Substitutions in a minibinder against NifU

The target is the nitrogen fixation protein NifU from Mycoplasmatota.

Target sequence: MVTFMHFNHNEAREIIMKHYMFPENKTLDFEEDNIITTYSQTCSDKLELSVKFENNILVQAKFNGHGCSVFLASTDILLNVVKQKSKKEIQELISLYEKFLNNNNELSDEELKAINDLWVFFNVKKHLSRMSCALLSSKTILNEIK

Starting binder sequence: NEVVRKIRKWFEELLELFYDPDFSEEEVKELIDDAWEYLREKLKQLGLEISEEEGKEIMYEVYVEFKRRNQ

Predicted starting complex, target first:
């Protein structure tokens, strides 16, 4: 059972603003040559993604691009959440995140803790284009680690 | 003015996410107050500044324009 009766809108807003305005994983200067570029079909978001695995663990992840605040913030938050995880753990986490976005009440308390700050996007399902923005980096990573 | 343009762009992006057509004036003020905390810090990192009064005034103007477009 989720420990939150209601997701706090002000707390979510603050976390999104922080990652939109002061992203931790955004760079103009990629260290790696293998840059994955993806475009959203439903909005003008552009993602440039660089991931580095060592011994099946994600040890470095950076991005660039432009788009809406949901895209930019969800990408930065996602990269924080998936760093230091195995490919299998990342797949499981992103599956939980998709499940959460489609129905906020489907996750147990443990599962909700696993998606960490991605909970802040609890209200994006009202708009299909916002759902697409919230999942662009998730789908890009899944495709890369298959 | 470059400071004004940056504030307008940033706040419009936040409204794309957080705007609610049913906001009370108090709820708009809360959003603007929260946004100001981040915008001030961002401007400072860029070596720019504007008074709190002017910055919040610009954000309120953006809100009014955004609301008009989304009626």
């Amino acid at each position: 059972m989720v420990t939150f009766m209601h997701f706090n809108h002000n707390e979510a807003r603050e976390i999104i603003m922080k990652h939109y305005m002061f992203p931790e994983n955004k760079t103009l200067d990629f260290e790696e040559d293998n840059i994955i570029t993806t475009y959203s079909q439903t909005c003008s978001d552009k993602l440039e993604l660089s991931v580095k695995f060592e011994n099946n663990i994600l040890v470095q992840a950076k991005f660039n691009g432009h788009g809406c605040s949901v895209f930019l913030a969800s990408t930065d938050i996602l990269l924080n959440v998936v760093k230091q995880k195995s490919k299998k753990e990342i797949q499981e986490l992103i599956s939980l995140y998709e499940k959460f976005l489609n129905n906020n009440n489907e996750l147990s308390d443990e599962e909700l803790k696993a998606i960490n700050d991605l909970w802040v996007f609890f209200n994006v399902k009202k708009h299909l284009s916002r759902m697409s923005c919230a999942l662009l980096s998730s789908k890009t990573i899944l495709n890369e680690i298959k | 003015n470059e400071v004004v343009r940056k504030i307008r762009k940033w706040f419009e992006e936040l409204l794309e996410l957080f705007y609610d057509p049913d906001f009370s004036e108090e709820e708009v003020k809360e959003l603007i107050d929260d946004a100001w905390e981040y915008l001030r810090e961002k401007l400072k990192q860029l070596g720019l500044e504007i008074s709190e009064e002017e910055g919040k005034e610009i954000m309120y103007e953006v809100y009014v324009e955004f609301k008009r477009r989304n009626q």

Every structure here is computed, and every outcome comes from comparing predicted interfaces, with nothing measured.

Introducing tyrosine in place of the binder's Phe18 is predicted to lower binding. Phe18, on helix 1, rests against the target's Arg13 and Ile16. The added hydroxyl may be poorly tolerated there, but the mutant has no reliable modelled placement to check this against. The starting design remains the reference, meaning the best design so far, from which each mutant is made.

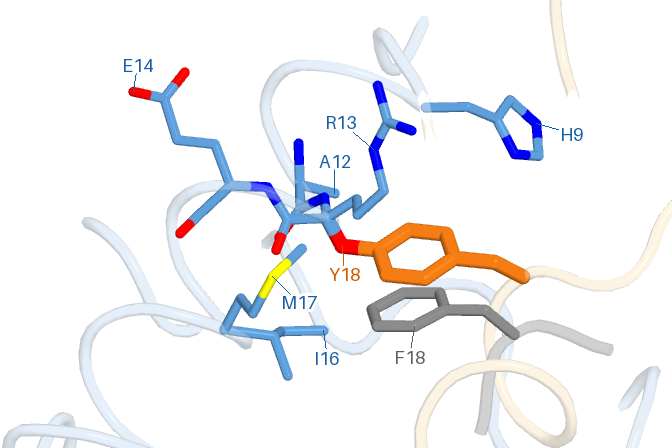
Tyrosine (orange) in place of the binder's Phe18 (gray), with target residues in blue, including Arg13, Ile16 and Met17. Only one of the repeated predictions is pictured each time, with dashes for its possible hydrogen bonds; the text counts only contacts that most of the models share.

Bearing arginine in place of Tyr38, the binder is predicted to bind far less strongly. This helix 2 tyrosine lies against the target's Met17, Lys18 and Phe22 and hydrogen bonds to the backbone of target Glu14. The mutant cannot be placed with confidence, though a flexible, charged chain is plausibly a poor substitute for the ring. Tyr38 stays.

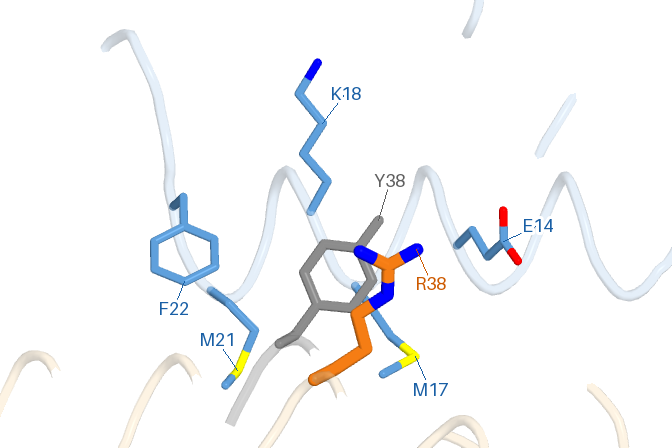
Arginine in place of Tyr38, with target Glu14, Met17, Lys18 and Phe22.

With aspartate in place of Glu13, the modelled interaction gains strength over the reference. Glu13, on helix 1, leans on target Tyr20 and has a backbone hydrogen bond to target Ser69. Aspartate lacks the Ser69 bond in this model, but still touches Tyr20 and now hydrogen bonds to it, perhaps because the shorter chain positions its carboxylate better. This mutant becomes the reference.

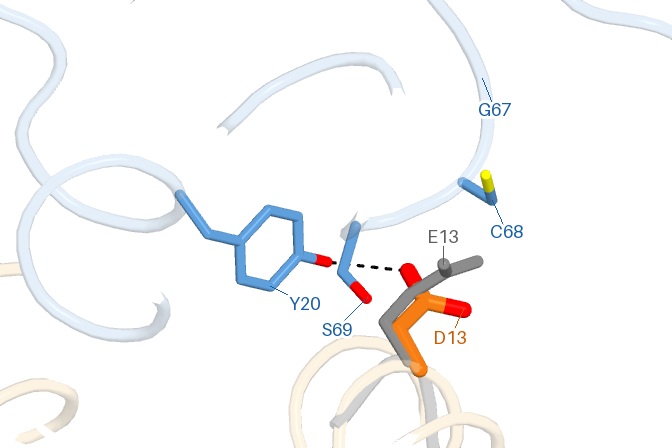
Aspartate in place of Glu13, with target Tyr20 and Ser69.

Introduce methionine in place of Glu30 and asparagine in place of Tyr38, and the result is a steep decline in predicted binding. On helix 2, Glu30 only grazes target Arg13, whereas Tyr38 covers target Met17, Lys18, Met21 and Phe22. Losing the ring seems the likelier cause, but the substitutions come together and yield no trustworthy complex. Neither is kept.

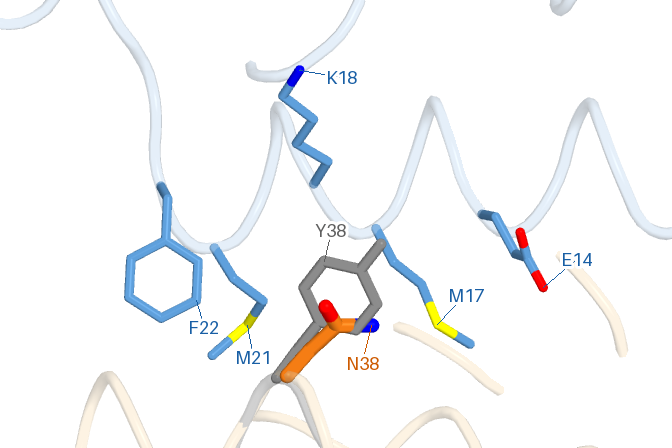
Asparagine in place of Tyr38, laid onto the reference's pose, with target Met17, Lys18, Met21 and Phe22.

One would expect the mutant with leucine in place of Asp34 and phenylalanine in place of Tyr38 to bind far more tightly than the reference. Asp34 forms a salt bridge with target Arg13 but sits near the like charge of target Glu14. Leucine packs against both and keeps the contact with target Met17. Phenylalanine holds a ring against target Glu14, Met17, Lys18 and Phe22. Nearby, binder Ala35 gains contact with Met17 and binder Leu31 loses its packing against Arg13. Less repulsion and a more hydrophobic face may both contribute, though neither substitution is isolated. Both enter the reference.

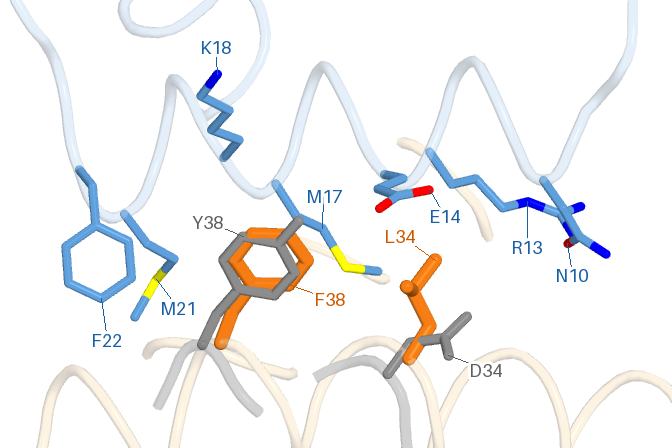
Leucine in place of Asp34 and phenylalanine in place of Tyr38, with target Arg13, Glu14, Met17, Lys18 and Phe22.

Introducing glutamine in place of Glu16 is predicted to leave binding intact. This helix 1 position keeps its backbone hydrogen bond to target Arg130, while the neutral amide gives up the salt bridge to it. That charge pair apparently adds little. The reference keeps Glu16.

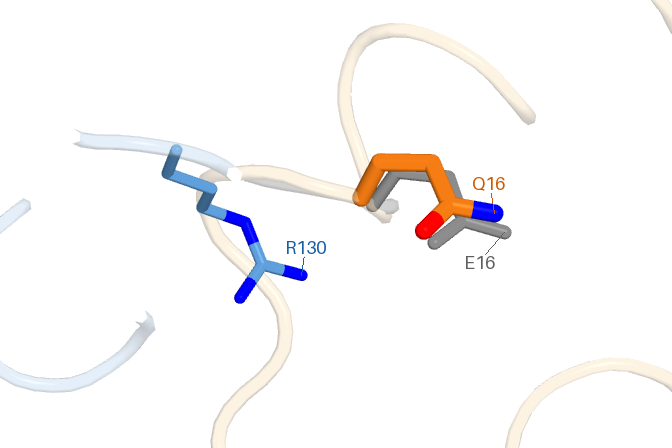
Glutamine in place of Glu16, with target Arg130.

Bearing threonine in place of Asp13 and phenylalanine in place of Leu31, the binder is computed to bind much less strongly. In the current reference, Asp13 hydrogen bonds to target Tyr20 and has a backbone bond to target Ser69. Threonine loses both and merely touches Tyr20. Phe31, on helix 2, presses on target Arg13 and Met17, which leucine hardly reaches. Elsewhere, binder Phe38 gains contact with target Met21, but binder Glu16 loses its salt bridge and binder Ala35 leaves Met17. Either substitution could be responsible, and both are dropped.

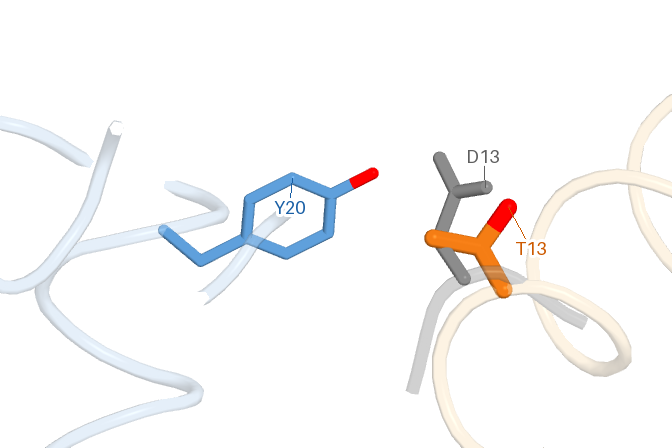
Threonine in place of Asp13, with target Tyr20.

With arginine in place of Phe38, the predicted interaction loses a great deal of strength against the reference. Arginine forms a salt bridge with target Glu14 and still meets target Phe22, but no longer packs against target Met17 and Lys18. Binder Asp13 also loses its packing with target Tyr20. The new charge pair seems unable to repay the loss of a broad nonpolar contact. Phe38 stays.

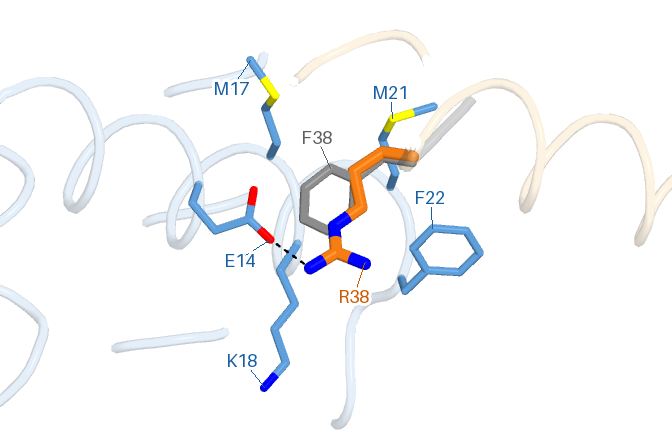
Arginine in place of Phe38, with target Glu14, Met17, Lys18 and Phe22.

Introduce glutamine in place of Asp13 and isoleucine in place of Phe38, and predicted binding declines. Glutamine preserves the hydrogen bond and packing with target Tyr20 but lacks the backbone bond to target Ser69. Isoleucine touches target Glu14, Met17, Lys18 and Met21 but misses Phe22. A hydrophobic chain may need a ring's reach here, although the two effects cannot be separated. The reference is unchanged.

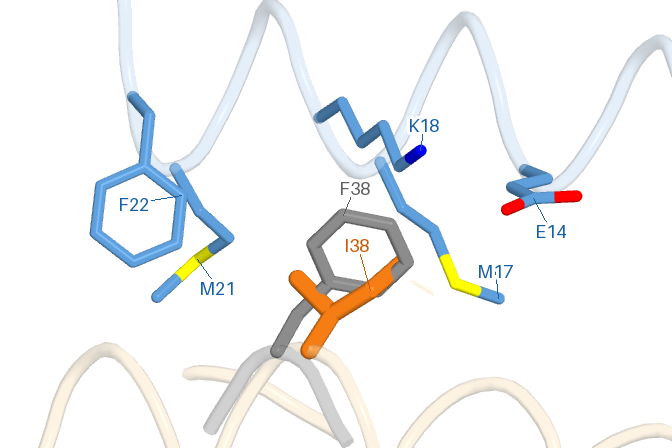
Isoleucine in place of Phe38, with target Glu14, Met17, Lys18, Met21 and Phe22.

One would expect the mutant with tryptophan in place of Ala35 to bind far more weakly than the reference. The helix 2 alanine sits against target Met17, and tryptophan reaches target Met21 as well. However, binder Leu34 loses target Arg13 and binder Leu39 loses Met21, suggesting that the bulky indole crowds its neighbours off the target. Ala35 stays.

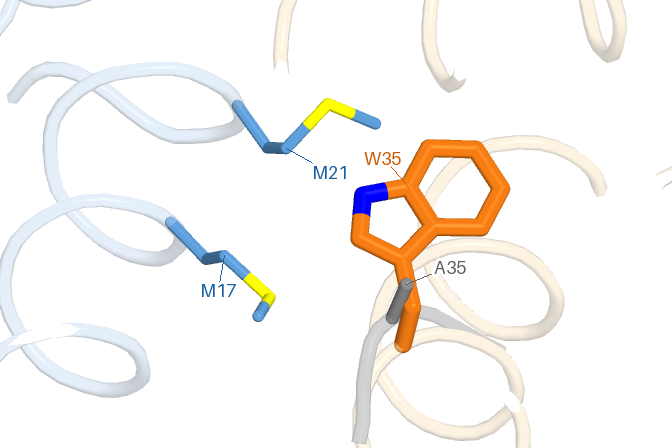
Tryptophan in place of Ala35, with target Met17 and Met21.

Introducing tyrosine in place of Leu17 is predicted to raise binding. The helix 1 leucine contacts target Ile16 and Val70. Tyrosine keeps both, extends to target Val124 and the loop residue His127, and hydrogen bonds to the Val124 backbone. A longer side chain with a polar tip appears to suit this site, even though binder Glu16 loses its backbone bond to target Arg130. This mutant becomes the reference.

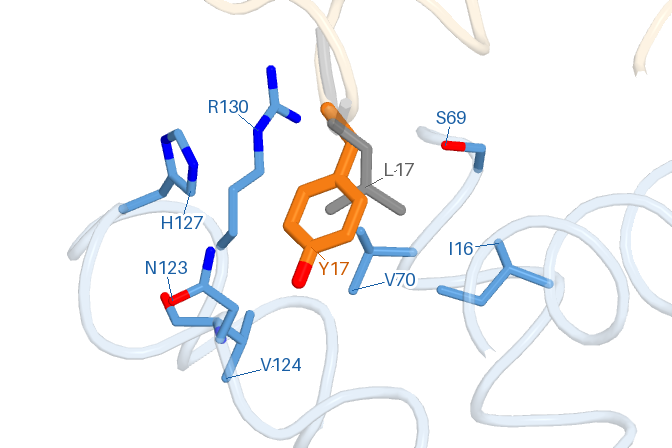
Tyrosine in place of Leu17, with target Ile16, Val70, Val124 and His127.

Bearing tryptophan in place of Phe18 and methionine in place of Lys42, the binder is predicted to bind far less strongly. Tryptophan retains target Arg13 but loses target Ile16 and Met17. Methionine, on helix 2, still touches target Met21 but gives up lysine's hydrogen bond to that backbone and its contact with target Phe22. Binder Asp13 loses its packing with target Tyr20 and its bond to target Ser69, and binder Tyr17 loses its bond to target Val124. The larger ring may displace helix 1, but either substitution could be costly. Neither is kept.

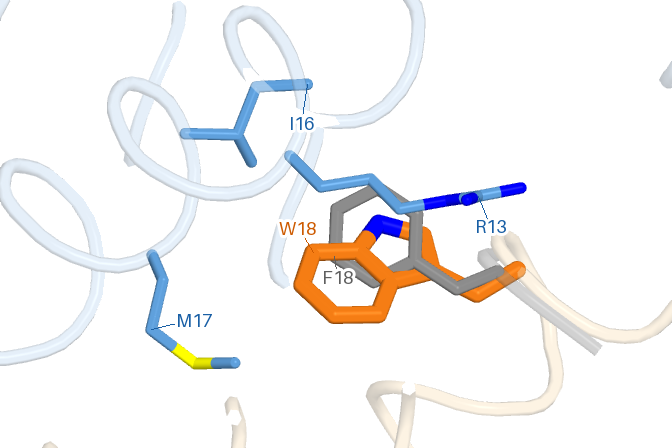
Tryptophan in place of Phe18, with target Arg13, Ile16 and Met17.

With serine in place of Lys42, the modelled interaction weakens sharply against the reference. Lysine lays its long chain across target Met21 and Phe22 and hydrogen bonds to the Met21 backbone. Serine retains only the Phe22 contact, probably because it is too short to do the rest. Lys42 stays.

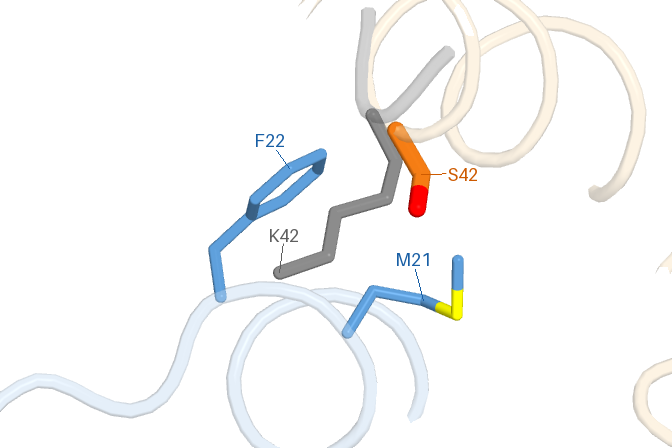
Serine in place of Lys42, with target Met21 and Phe22.

Introduce threonine in place of Leu14, and what follows is a large drop in predicted binding. The helix 1 leucine nestles against target Met17 and Tyr20, which the smaller, more polar threonine scarcely reaches. Binder Asp20 gains a salt bridge with target Lys126 and binder Phe23 meets target Arg13, but these apparently cannot replace the hydrophobic packing. The reference keeps Leu14.

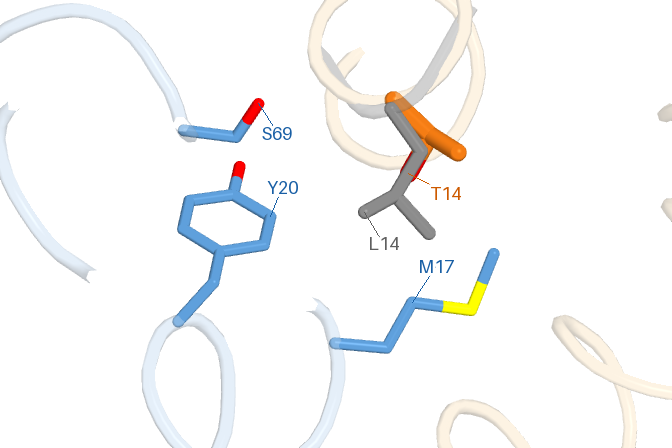
Threonine in place of Leu14, with target Met17, Tyr20 and Ser69.

One would expect the mutant with valine in place of Tyr17 to bind more weakly than the reference. Valine keeps target Val70 but loses target Ile16, Val124 and His127, along with the hydrogen bond to Val124. Binder positions 16 and 17 gain backbone bonds to target Arg130, yet the reach of tyrosine seems to matter more. Tyr17 stays.

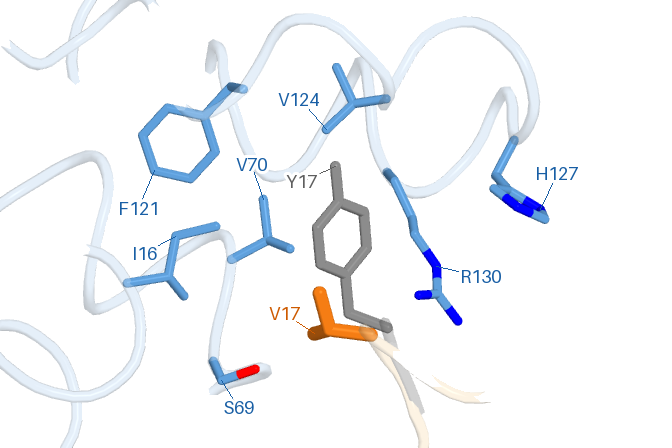
Valine in place of Tyr17, with target Ile16, Val70, Val124, His127 and Arg130.

Introducing valine in place of Leu14 is predicted to lower binding greatly. Valine holds target Met17 but loses target Tyr20, as does the binder's Trp10. Since nonpolar valine fares poorly just as threonine does, the likely problem is their shared short, beta-branched shape, which also suits helices less well. The reference is unchanged.

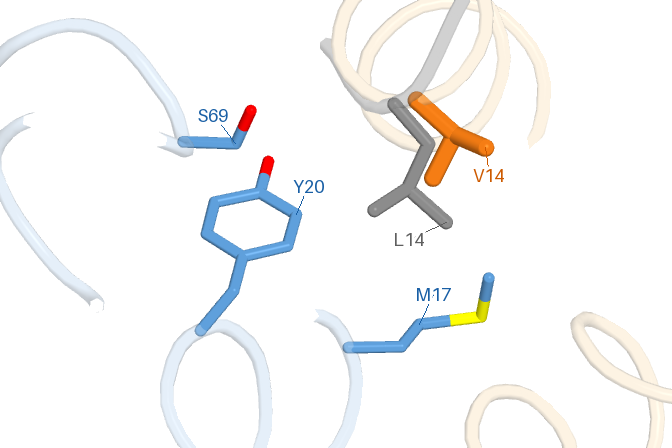
Valine in place of Leu14, with target Met17, Tyr20 and Ser69.

Bearing threonine in place of Glu41, the binder is predicted to bind with about the same strength. Either side chain at this helix 2 position touches the target's loop residue Phe22, so the contact seems to need neither glutamate's charge nor its length. The reference keeps Glu41.

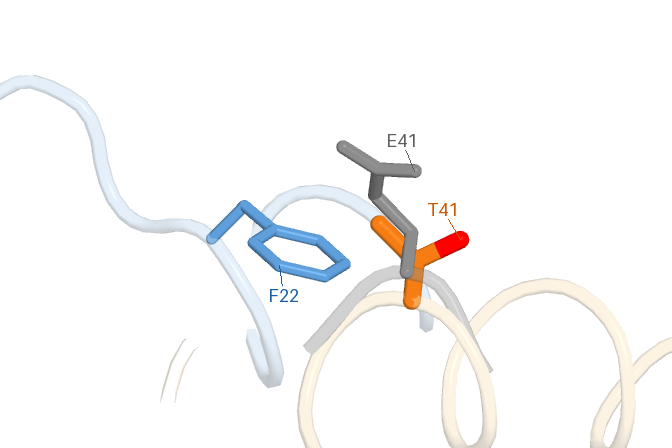
Threonine in place of Glu41, with target Phe22.

With phenylalanine in place of Lys9 and serine in place of Asp13, the computed interaction roughly keeps the strength of the reference. Position 9, on helix 1, only brushes target Tyr20 with either side chain. Serine reproduces aspartate's contacts with target Tyr20 and Ser69, and binder Tyr17 gains contact with target Arg130. Hydrogen bonding may matter more than charge at position 13, though the paired substitutions could offset each other. Neither is carried forward.

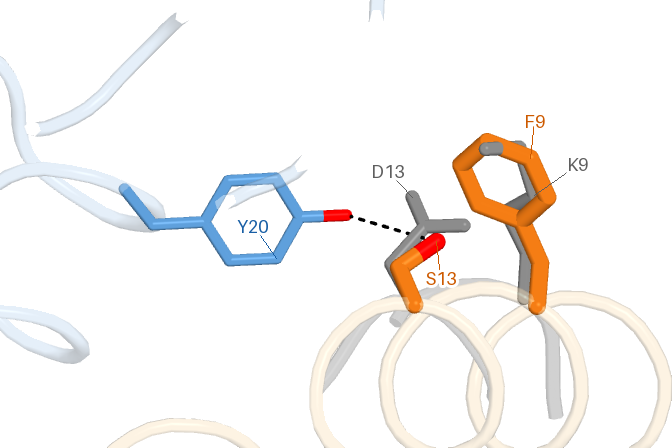
Phenylalanine in place of Lys9 and serine in place of Asp13, with target Tyr20.

The best design overall carries aspartate in place of Glu13, tyrosine in place of Leu17, leucine in place of Asp34 and phenylalanine in place of Tyr38. Its interface is modelled with confidence, and its predicted binding is far better than that of the starting design.

Final binder sequence: NEVVRKIRKWFEDLLEYFYDPDFSEEEVKELIDLAWEFLREKLKQLGLEISEEEGKEIMYEVYVEFKRRNQ

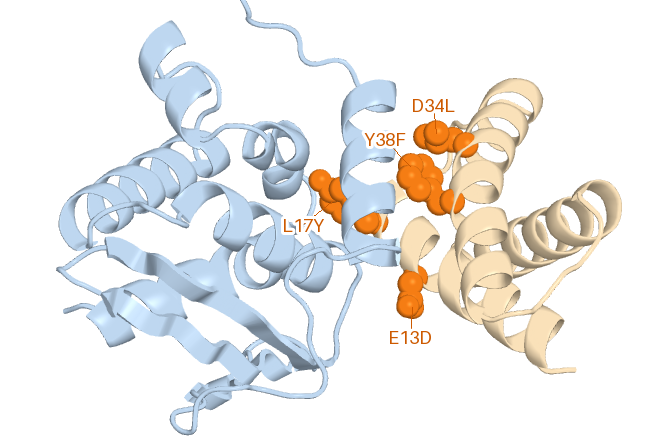
The whole final complex, with the target pale blue, the binder pale orange and the side chains that differ from the start as orange spheres.

The predictions favor a binder whose helices 1 and 2 lay a largely hydrophobic face over the target's Ile16, Met17, Tyr20, Met21 and Phe22. On helix 1, they favor leucine at 14 to span target Met17 and Tyr20, phenylalanine at 18, and tyrosine at 17 to reach the backbone of target Val124. Position 13 does best with a short side chain that hydrogen bonds to target Tyr20, either aspartate or possibly serine. On helix 2, they favor leucine at 34 together with phenylalanine at 38, a small alanine at 35, and lysine at 42 to reach the backbone of target Met21. Binder positions 16 and 41, and perhaps 9, appear more tolerant.

The predictions disfavor short branched side chains at binder position 14, valine at 17, tyrosine and possibly tryptophan at 18, tryptophan's bulk at 35, loss of the ring at 38, and serine at 42. Across these mutants, well-fitted packing appears to be worth more than an added salt bridge.